Mutations in a minibinder against a Pseudoalteromonas orphan lipoprotein

The binder covers a face of β-strands, together with the loops around its edges, on an orphan lipoprotein from Pseudoalteromonas. The target sequence may represent a single domain of that protein. All structures and binding outcomes here come from computational prediction, and none has been measured.

Target sequence: MVFRHLVCSLGLIALTACNSLPSDVQKKVENMTDCEKVNALITGADDGFAILKGSEINGKLMKSWQPKAHLLKNSCQINLYTSGNTAYECNKAFAGKTEALVRFEQVNEQLKTCLSADWTEKQHYGDDTSRSTFTSEHSETKVAVNFGSTLDKGKPWAVSLEIVK

Starting design, an 80-residue minibinder: MILSEEQIDEIIKQVEKNIKEGGPYAGLVSFEDLSDDDKFDSLLIQVSKFVQQMLGDEPVDEDDKEELIKYIVEKYKALQ

A model of the two together, with the target as the first chain:
């Protein structure tokens, strides 16, 4: 029940009443179009995705947050690296190779449509792997979309998306 | 024993493939261009995903899983 966790996250925000996001601002984040999400994430990388962080995920390996914007539903986290750098990282696994490749291409087309013309795509292909990276001379942010295999017998194919400064 | 040595070696091979070819958990920048701290964190993320995939629904103590993940990362680094 993913939506139950989101409701709990909104309840936790109430602990910072002076600093809590007004209901109108939270609704604007939740109602962003796909391209608004892409551009919010590109810009957000500059300050560690501050306004896009939801509830903290209590893991033992690193600090992470549920993001408020999802380019791959139910599969994204904001992760804090030891260096202090912060990454938006999504991963979704699929039972079928074709299904995963279709999703890989859909994410790539969404990025191409939403990013401005100064963004350059580079593509790399390997054995059962594909990677597209997007960079711009006017941003330190980099975007990557990956397709490849997993070690999950039931869902052996995955698409991942990373946005990081 | 949480995973066999054969399963651990399979995870290491998959990490090597992802770093070389840019598979689903490999990140944006070339692994070789990352700082040492960020390399370690990247490896933790990848190995954690693969450990969970091999375990599936098996109930495993979280501290034991964390120790296994760190062991695999250290083994990977030693083999490089």
């Amino acid at each position: 029940m993913v939506f139950r966790h989101l409701v709990c996250s909104l309840g936790l925000i109430a602990l910072t009443a002076c600093n809590s996001l007004p209901s109108d601002v939270q609704k604007k984040v939740e109602n962003m179009t796909d391209c608004e999400k892409v551009n919010a994430l590109i810009t957000g990388a500059d300050d560690g995705f501050a306004i896009l962080k939801g509830s903290e995920i209590n893991g033992k390996l690193m600090k992470s947050w549920q993001p408020k914007a999802h380019l791959l539903k139910n599969s994204c986290q904001i992760n804090l690296y030891t260096s202090g750098n912060t990454a938006y990282e999504c991963n979704k696994a699929f039972a079928g190779k074709t299904e995963a490749l279709v999703r890989f291409e859909q994410v790539n087309e969404q990025l191409k449509t939403c990013l401005s013309a100064d963004w350059t795509e580079k593509q790399h292909y390997g054995d059962d792997t594909s990677r597209s990276t997007f960079t711009s001379e006017h941003s330190e942010t980099k975007v990557a979309v990956n397709f490849g295999s997993t070690l999950d017998k039931g869902k052996p194919w995955a698409v991942s998306l990373e946005i990081v400064k | 024993m949480i995973l066999s040595e054969e399963q651990i070696d399979e995870i290491i091979k998959q990490v090597e493939k992802n770093i070389k070819e840019g598979g689903p958990y490999a990140g944006l920048v070339s692994f070789e261009d990352l700082s040492d701290d960020d390399k370690f964190d990247s490896l933790l993320i990848q190995v954690s995903k693969f450990v969970q995939q091999m375990l599936g629904d098996e109930p495993v103590d979280e501290d034991d899983k964390e120790e296994l993940i760190k062991y695999i990362v250290e083994k990977y680094k030693a083999l490089q």

Each variant is made from, and compared with, the template, which is the best design so far and initially the starting design. Mutations are always in the binder.

E21→D + S42→I + Q53→N is predicted to bind far worse. In helix 1, the shorter D21 gives up a hydrogen bond and packing with target T129 for a backbone hydrogen bond to target R131. In helix 2, I42 rests against target Y81, and N53 keeps the glutamine's contacts with target L151 and D152. The binder shifts, however, and its P24 leaves target G148 and A158.

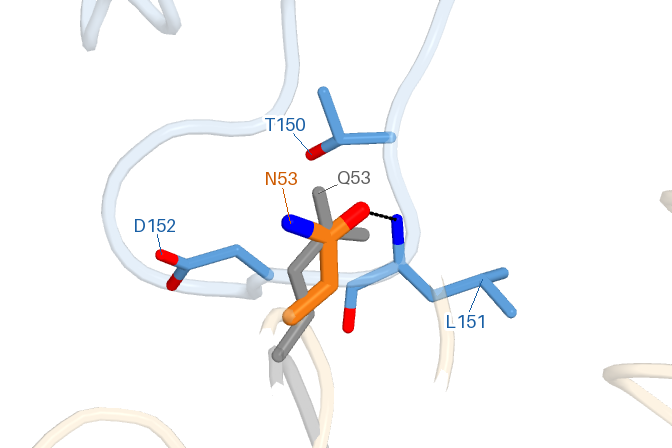
Q53→N beside target T150, L151 and D152, with the old side chain gray, the new one orange and target residues blue. Only one of the repeated predictions is pictured each time, with dashes for its possible hydrogen bonds; a bond that most other predictions lack is treated as absent in the text.

Q14→F + D37→L is a much poorer predicted binder. F14 lies against target T150 and L151 but cannot make the glutamine's hydrogen bond to S149, and L37 loses touch with target T82. Binder K17 and E21 also lose hydrogen bonds to target D127 and T129, suggesting that added hydrophobic bulk does not replace helix 1's polar attachments.

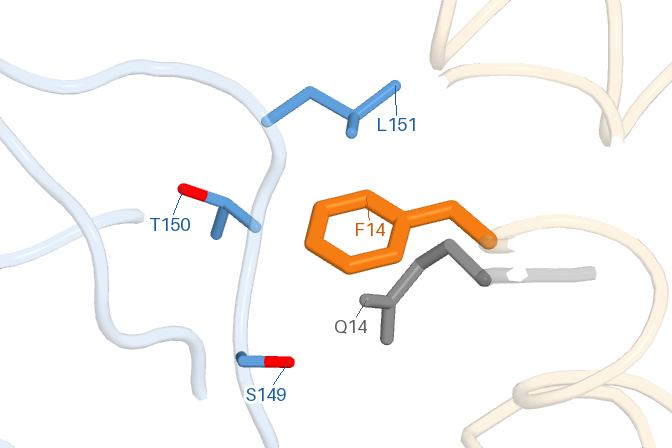
Q14→F beside target S149, T150 and L151.

Y25→M + I45→A is inferior by the score. In the loop after helix 1, M25 trades the tyrosine's contact with target N91 for packing against Y81 and a backbone hydrogen bond to E162. A45 appears too small to reach target M62 and Y81 as isoleucine does, and the binder changes position.

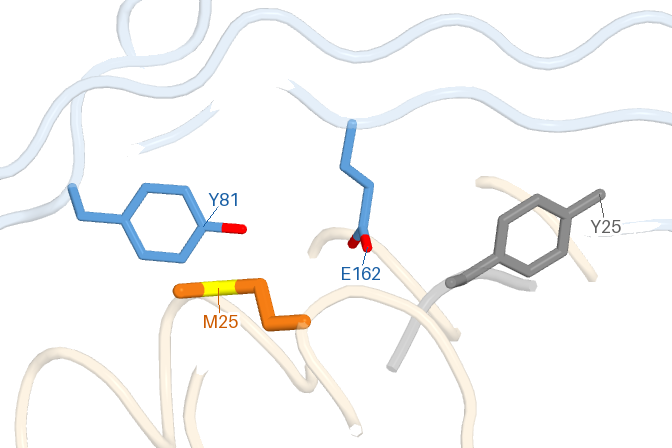
Y25→M with target Y81 and E162, the old binder superposed on the new pose.

With D41→E + D63→N, the design is predicted to bind worse. E41 retains the aspartate's hydrogen bonds to target T82, whereas neutral N63 forfeits the salt bridge to target K60. Binder E66 and I69 also lose contact with target K60 and L61, respectively, so a loosened helix 3 is a plausible cause.

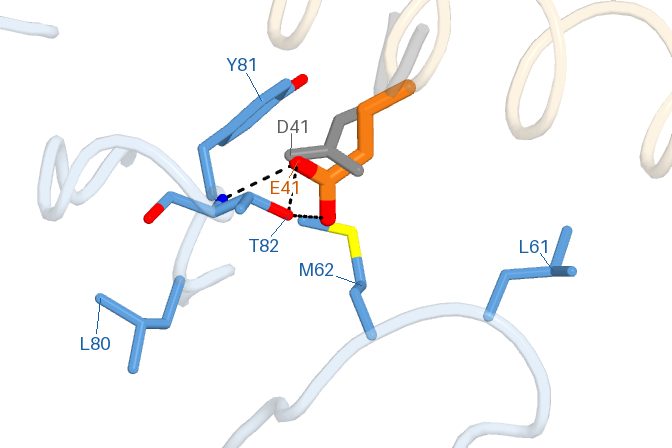
D41→E among target L61, M62, L80, Y81 and T82.

D38→Q + D41→L + M54→Y is far inferior by the score. In the template, D38 and D41 hydrogen-bond to target S83 and T82, and M54 touches target L151. Leucine's side chain cannot form such bonds, but the variant cannot be placed reliably on the target, so its contacts offer no explanation.

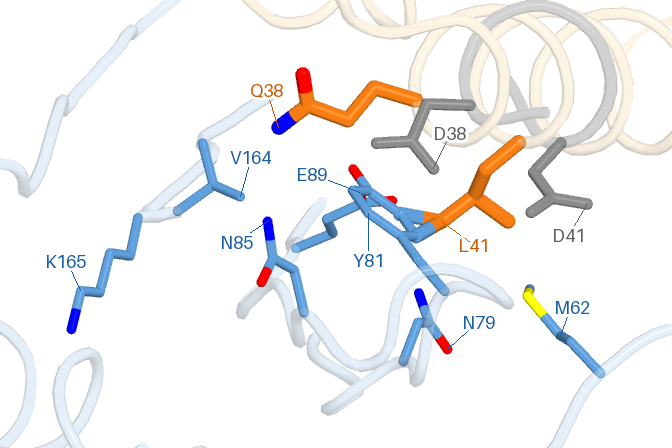
D41→L and D38→Q with target residues including M62, N79, Y81 and N85.

Q14→V + Y25→T + V29→D is predicted to bind much worse. D29 gains a salt bridge to target K142, but V14 loses the hydrogen bond to target S149, and T25 leaves target N91 and only grazes E162. Binder P24 also parts from target G148 and A158. The new charge pair apparently does not offset these losses.

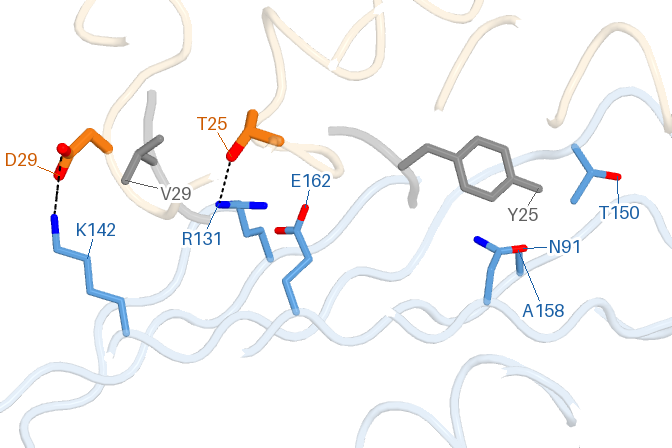
V29→D and Y25→T with target residues including N91, K142 and E162.

A26→S + K49→H is a better predicted binder and becomes the template. Neither original residue has a steady contact with the target. S26, which adds a hydroxyl, hydrogen-bonds to target R131 and N146, while H49 brushes target N91. Binder Y25 and L28 gain backbone hydrogen bonds to target S160 and R131, although binder E21 loses its bond to target T129. A more closely seated loop may explain the gain, but neither mutation is tested alone.

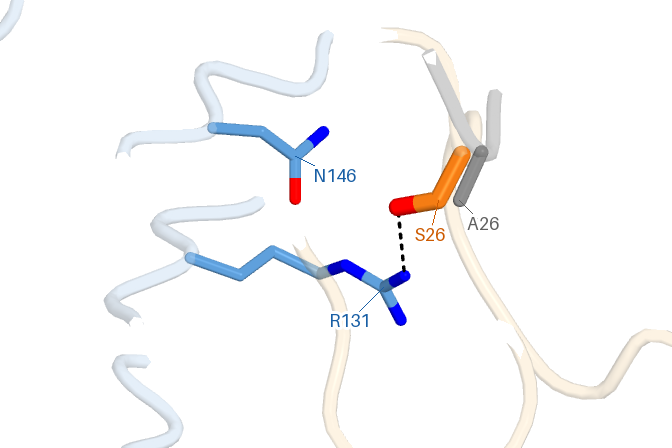
A26→S with target R131 and N146.

Against this new template, Y25→S + M54→F is inferior by the score. S25 keeps the backbone hydrogen bond to target S160 but lacks the tyrosine's packing against N91 and S160. F54 still touches target L151, while binder I11 no longer does. Lost packing may outweigh the loop's new backbone bonds to target E162.

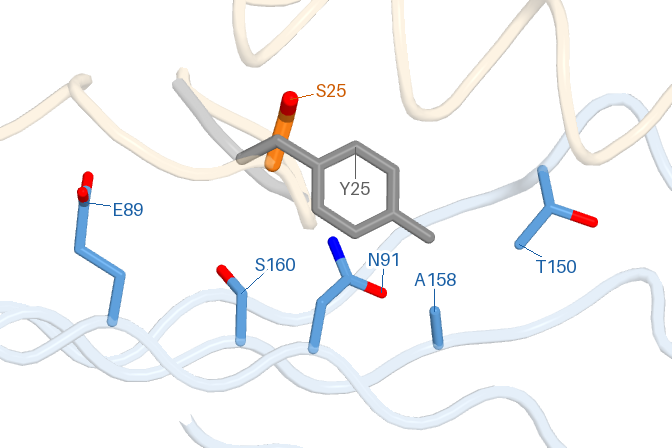
Y25→S among target E89, N91, T150, A158 and S160.

G27→R + L28→A + Q52→L is predicted to bind better, and all three mutations are carried forward. Where glycine offers only a backbone hydrogen bond to target N146, R27 forms salt bridges with target E89 and E162 and both packs against and hydrogen-bonds to Y81. A long, positive side chain suits this pair of acids beside an aromatic ring. The small A28 lies against target K142, V143 and A144, with backbone bonds to R131 and E162. L52 has no steady target contact. In helix 1, binder K17 and E21 gain hydrogen bonds to target T129.

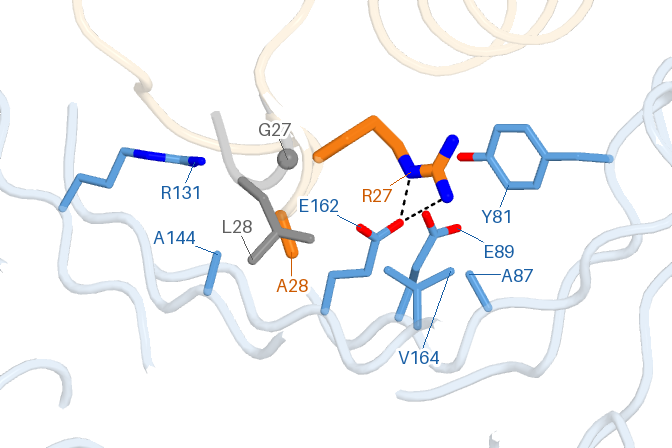
L28→A and G27→R with target residues including Y81, E89, R131, A144 and E162.

K17→E + R27→M gives a poorer predicted binder. M27 preserves packing against target Y81 and E162 but loses the arginine's salt bridges and hydrogen bonds. E17 drops the lysine's contacts with target D127 and T129, perhaps because the aspartate repels it. Both mutations remove positive charge near target acids, and either could be responsible.

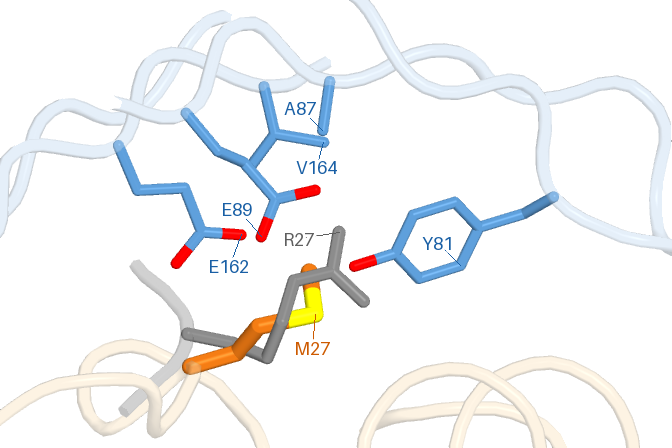
R27→M among target Y81, A87, E89, E162 and V164.

R27→G + A28→L + D36→E is predicted to bind worse. Restoring the original loop residues removes the salt bridges to target E89 and E162, along with position 28's backbone bonds to target R131 and E162. Position 36 has no steady target contact as either acid. Because L52 remains, the result suggests that the earlier gain comes from the R27 and A28 pair.

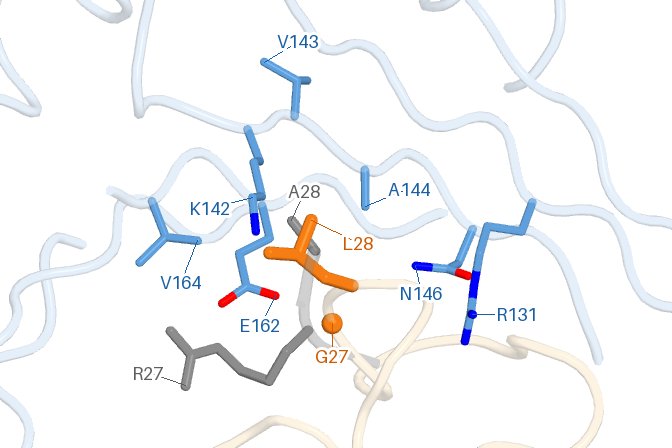
A28→L and R27→G with target residues including R131, K142, A144, N146 and E162.

By the score, G23→K + Q53→F + D63→S is far inferior. K23, like the glycine, only skims the target. F53 reaches target A93 but gives up packing against L151 and the hydrogen bond to its backbone, and S63 loses the salt bridge to target K60. Binder Q14 and K17 also lose bonds to target S149 and D127, so polar contacts suffer in all three helices.

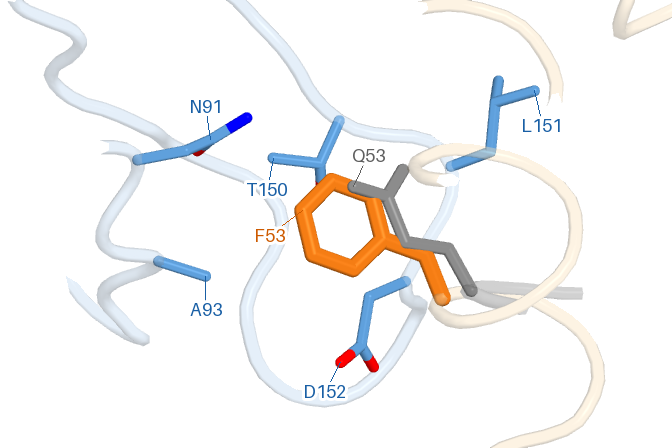
Q53→F among target N91, A93, T150, L151 and D152.

I11→A + A28→G + F50→Y is a poorer predicted binder. Y50 meets target L151 as phenylalanine does, but A11 scarcely reaches it. G28 loses the alanine's packing against target K142, V143 and A144 as well as its backbone bonds. Position 28 may need a methyl group to stay seated, although the loss at position 11 could also account for the result.

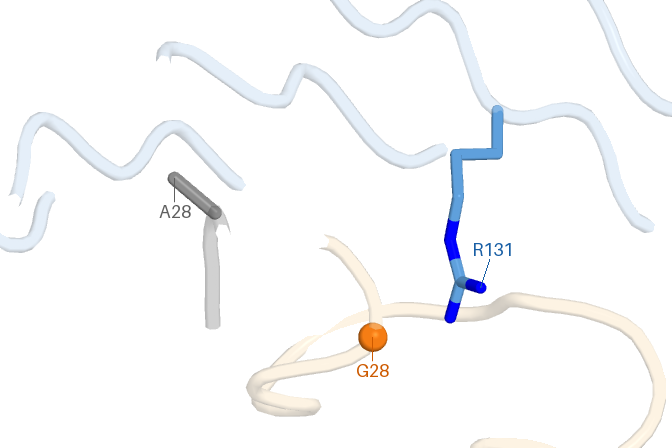
A28→G with target R131, the old binder superposed on the new pose.

K17→R + E21→Q is predicted to bind worse. R17 keeps the positive charge yet loses contact with target D127 and T129, and Q21 replaces the glutamate's hydrogen bonds with glancing contacts at target T129 and R131. Binder R27 also loses its salt bridge to target E89. This patch seems sensitive even to conservative substitutions.

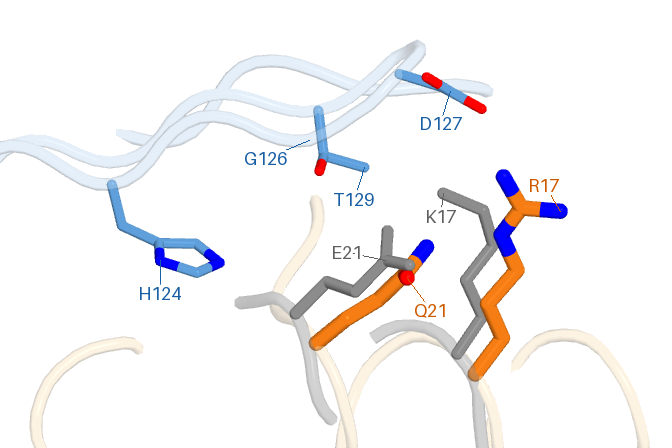
E21→Q and K17→R with target H124, G126, D127 and T129.

Q53→E + M54→V is predicted to bind about as well as the template, which is retained. E53 has nearly the shape of glutamine and keeps its packing against target T150, L151 and D152, along with the modelled hydrogen bond to the L151 backbone. V54 still touches target L151. The preserved contacts are consistent with the unchanged outcome.

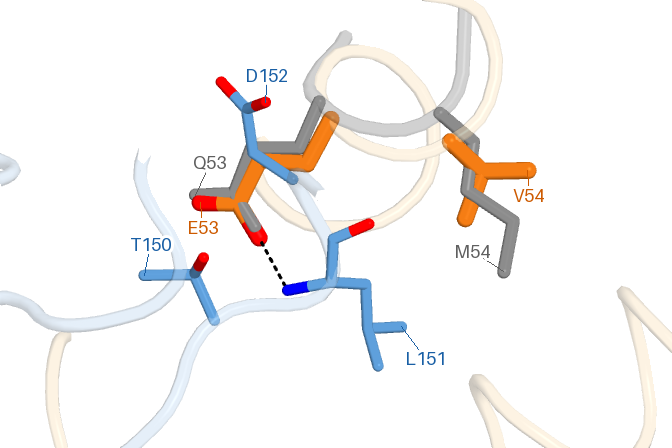
Q53→E and M54→V with target T150, L151 and D152.

The best design overall carries A26→S + G27→R + L28→A + K49→H + Q52→L. It is predicted to bind far better than the starting design, and its interface is modelled with confidence.

Final sequence: MILSEEQIDEIIKQVEKNIKEGGPYSRAVSFEDLSDDDKFDSLLIQVSHFVLQMLGDEPVDEDDKEELIKYIVEKYKALQ

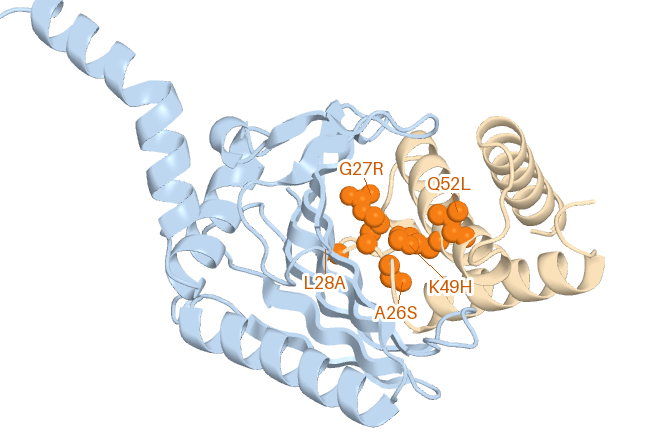
The final complex, with the target pale blue, the binder pale orange and side chains that differ from the start as orange spheres.

The predictions favor a binder loop that lies close against the target's strands. Its preferred residues are serine at 26 near target N146, arginine at 27 to reach target Y81, E89 and E162, and alanine at 28 against target K142 to A144. Tyrosine at 25 covers target N91, and every variant replacing it fares worse.

Around this loop, the favored designs keep binder Q14, K17 and E21 for hydrogen bonds to target S149, D127 and T129, and aspartates at 38, 41 and 63 for target S83, T82 and K60. Binder I45 supplies hydrophobic contact with target M62 and Y81. Hydrophobic side chains at 11, 50 and 54 surround target L151, with glutamine or glutamate at 53 beside its backbone. Because every variant combines mutations, these preferences for single positions are inferences. Taken together, the predictions argue against trading hydrogen-bonding side chains for hydrophobic ones, neutralizing the charges at 27 and 63, or trimming the isoleucines at 11 and 45 to alanine.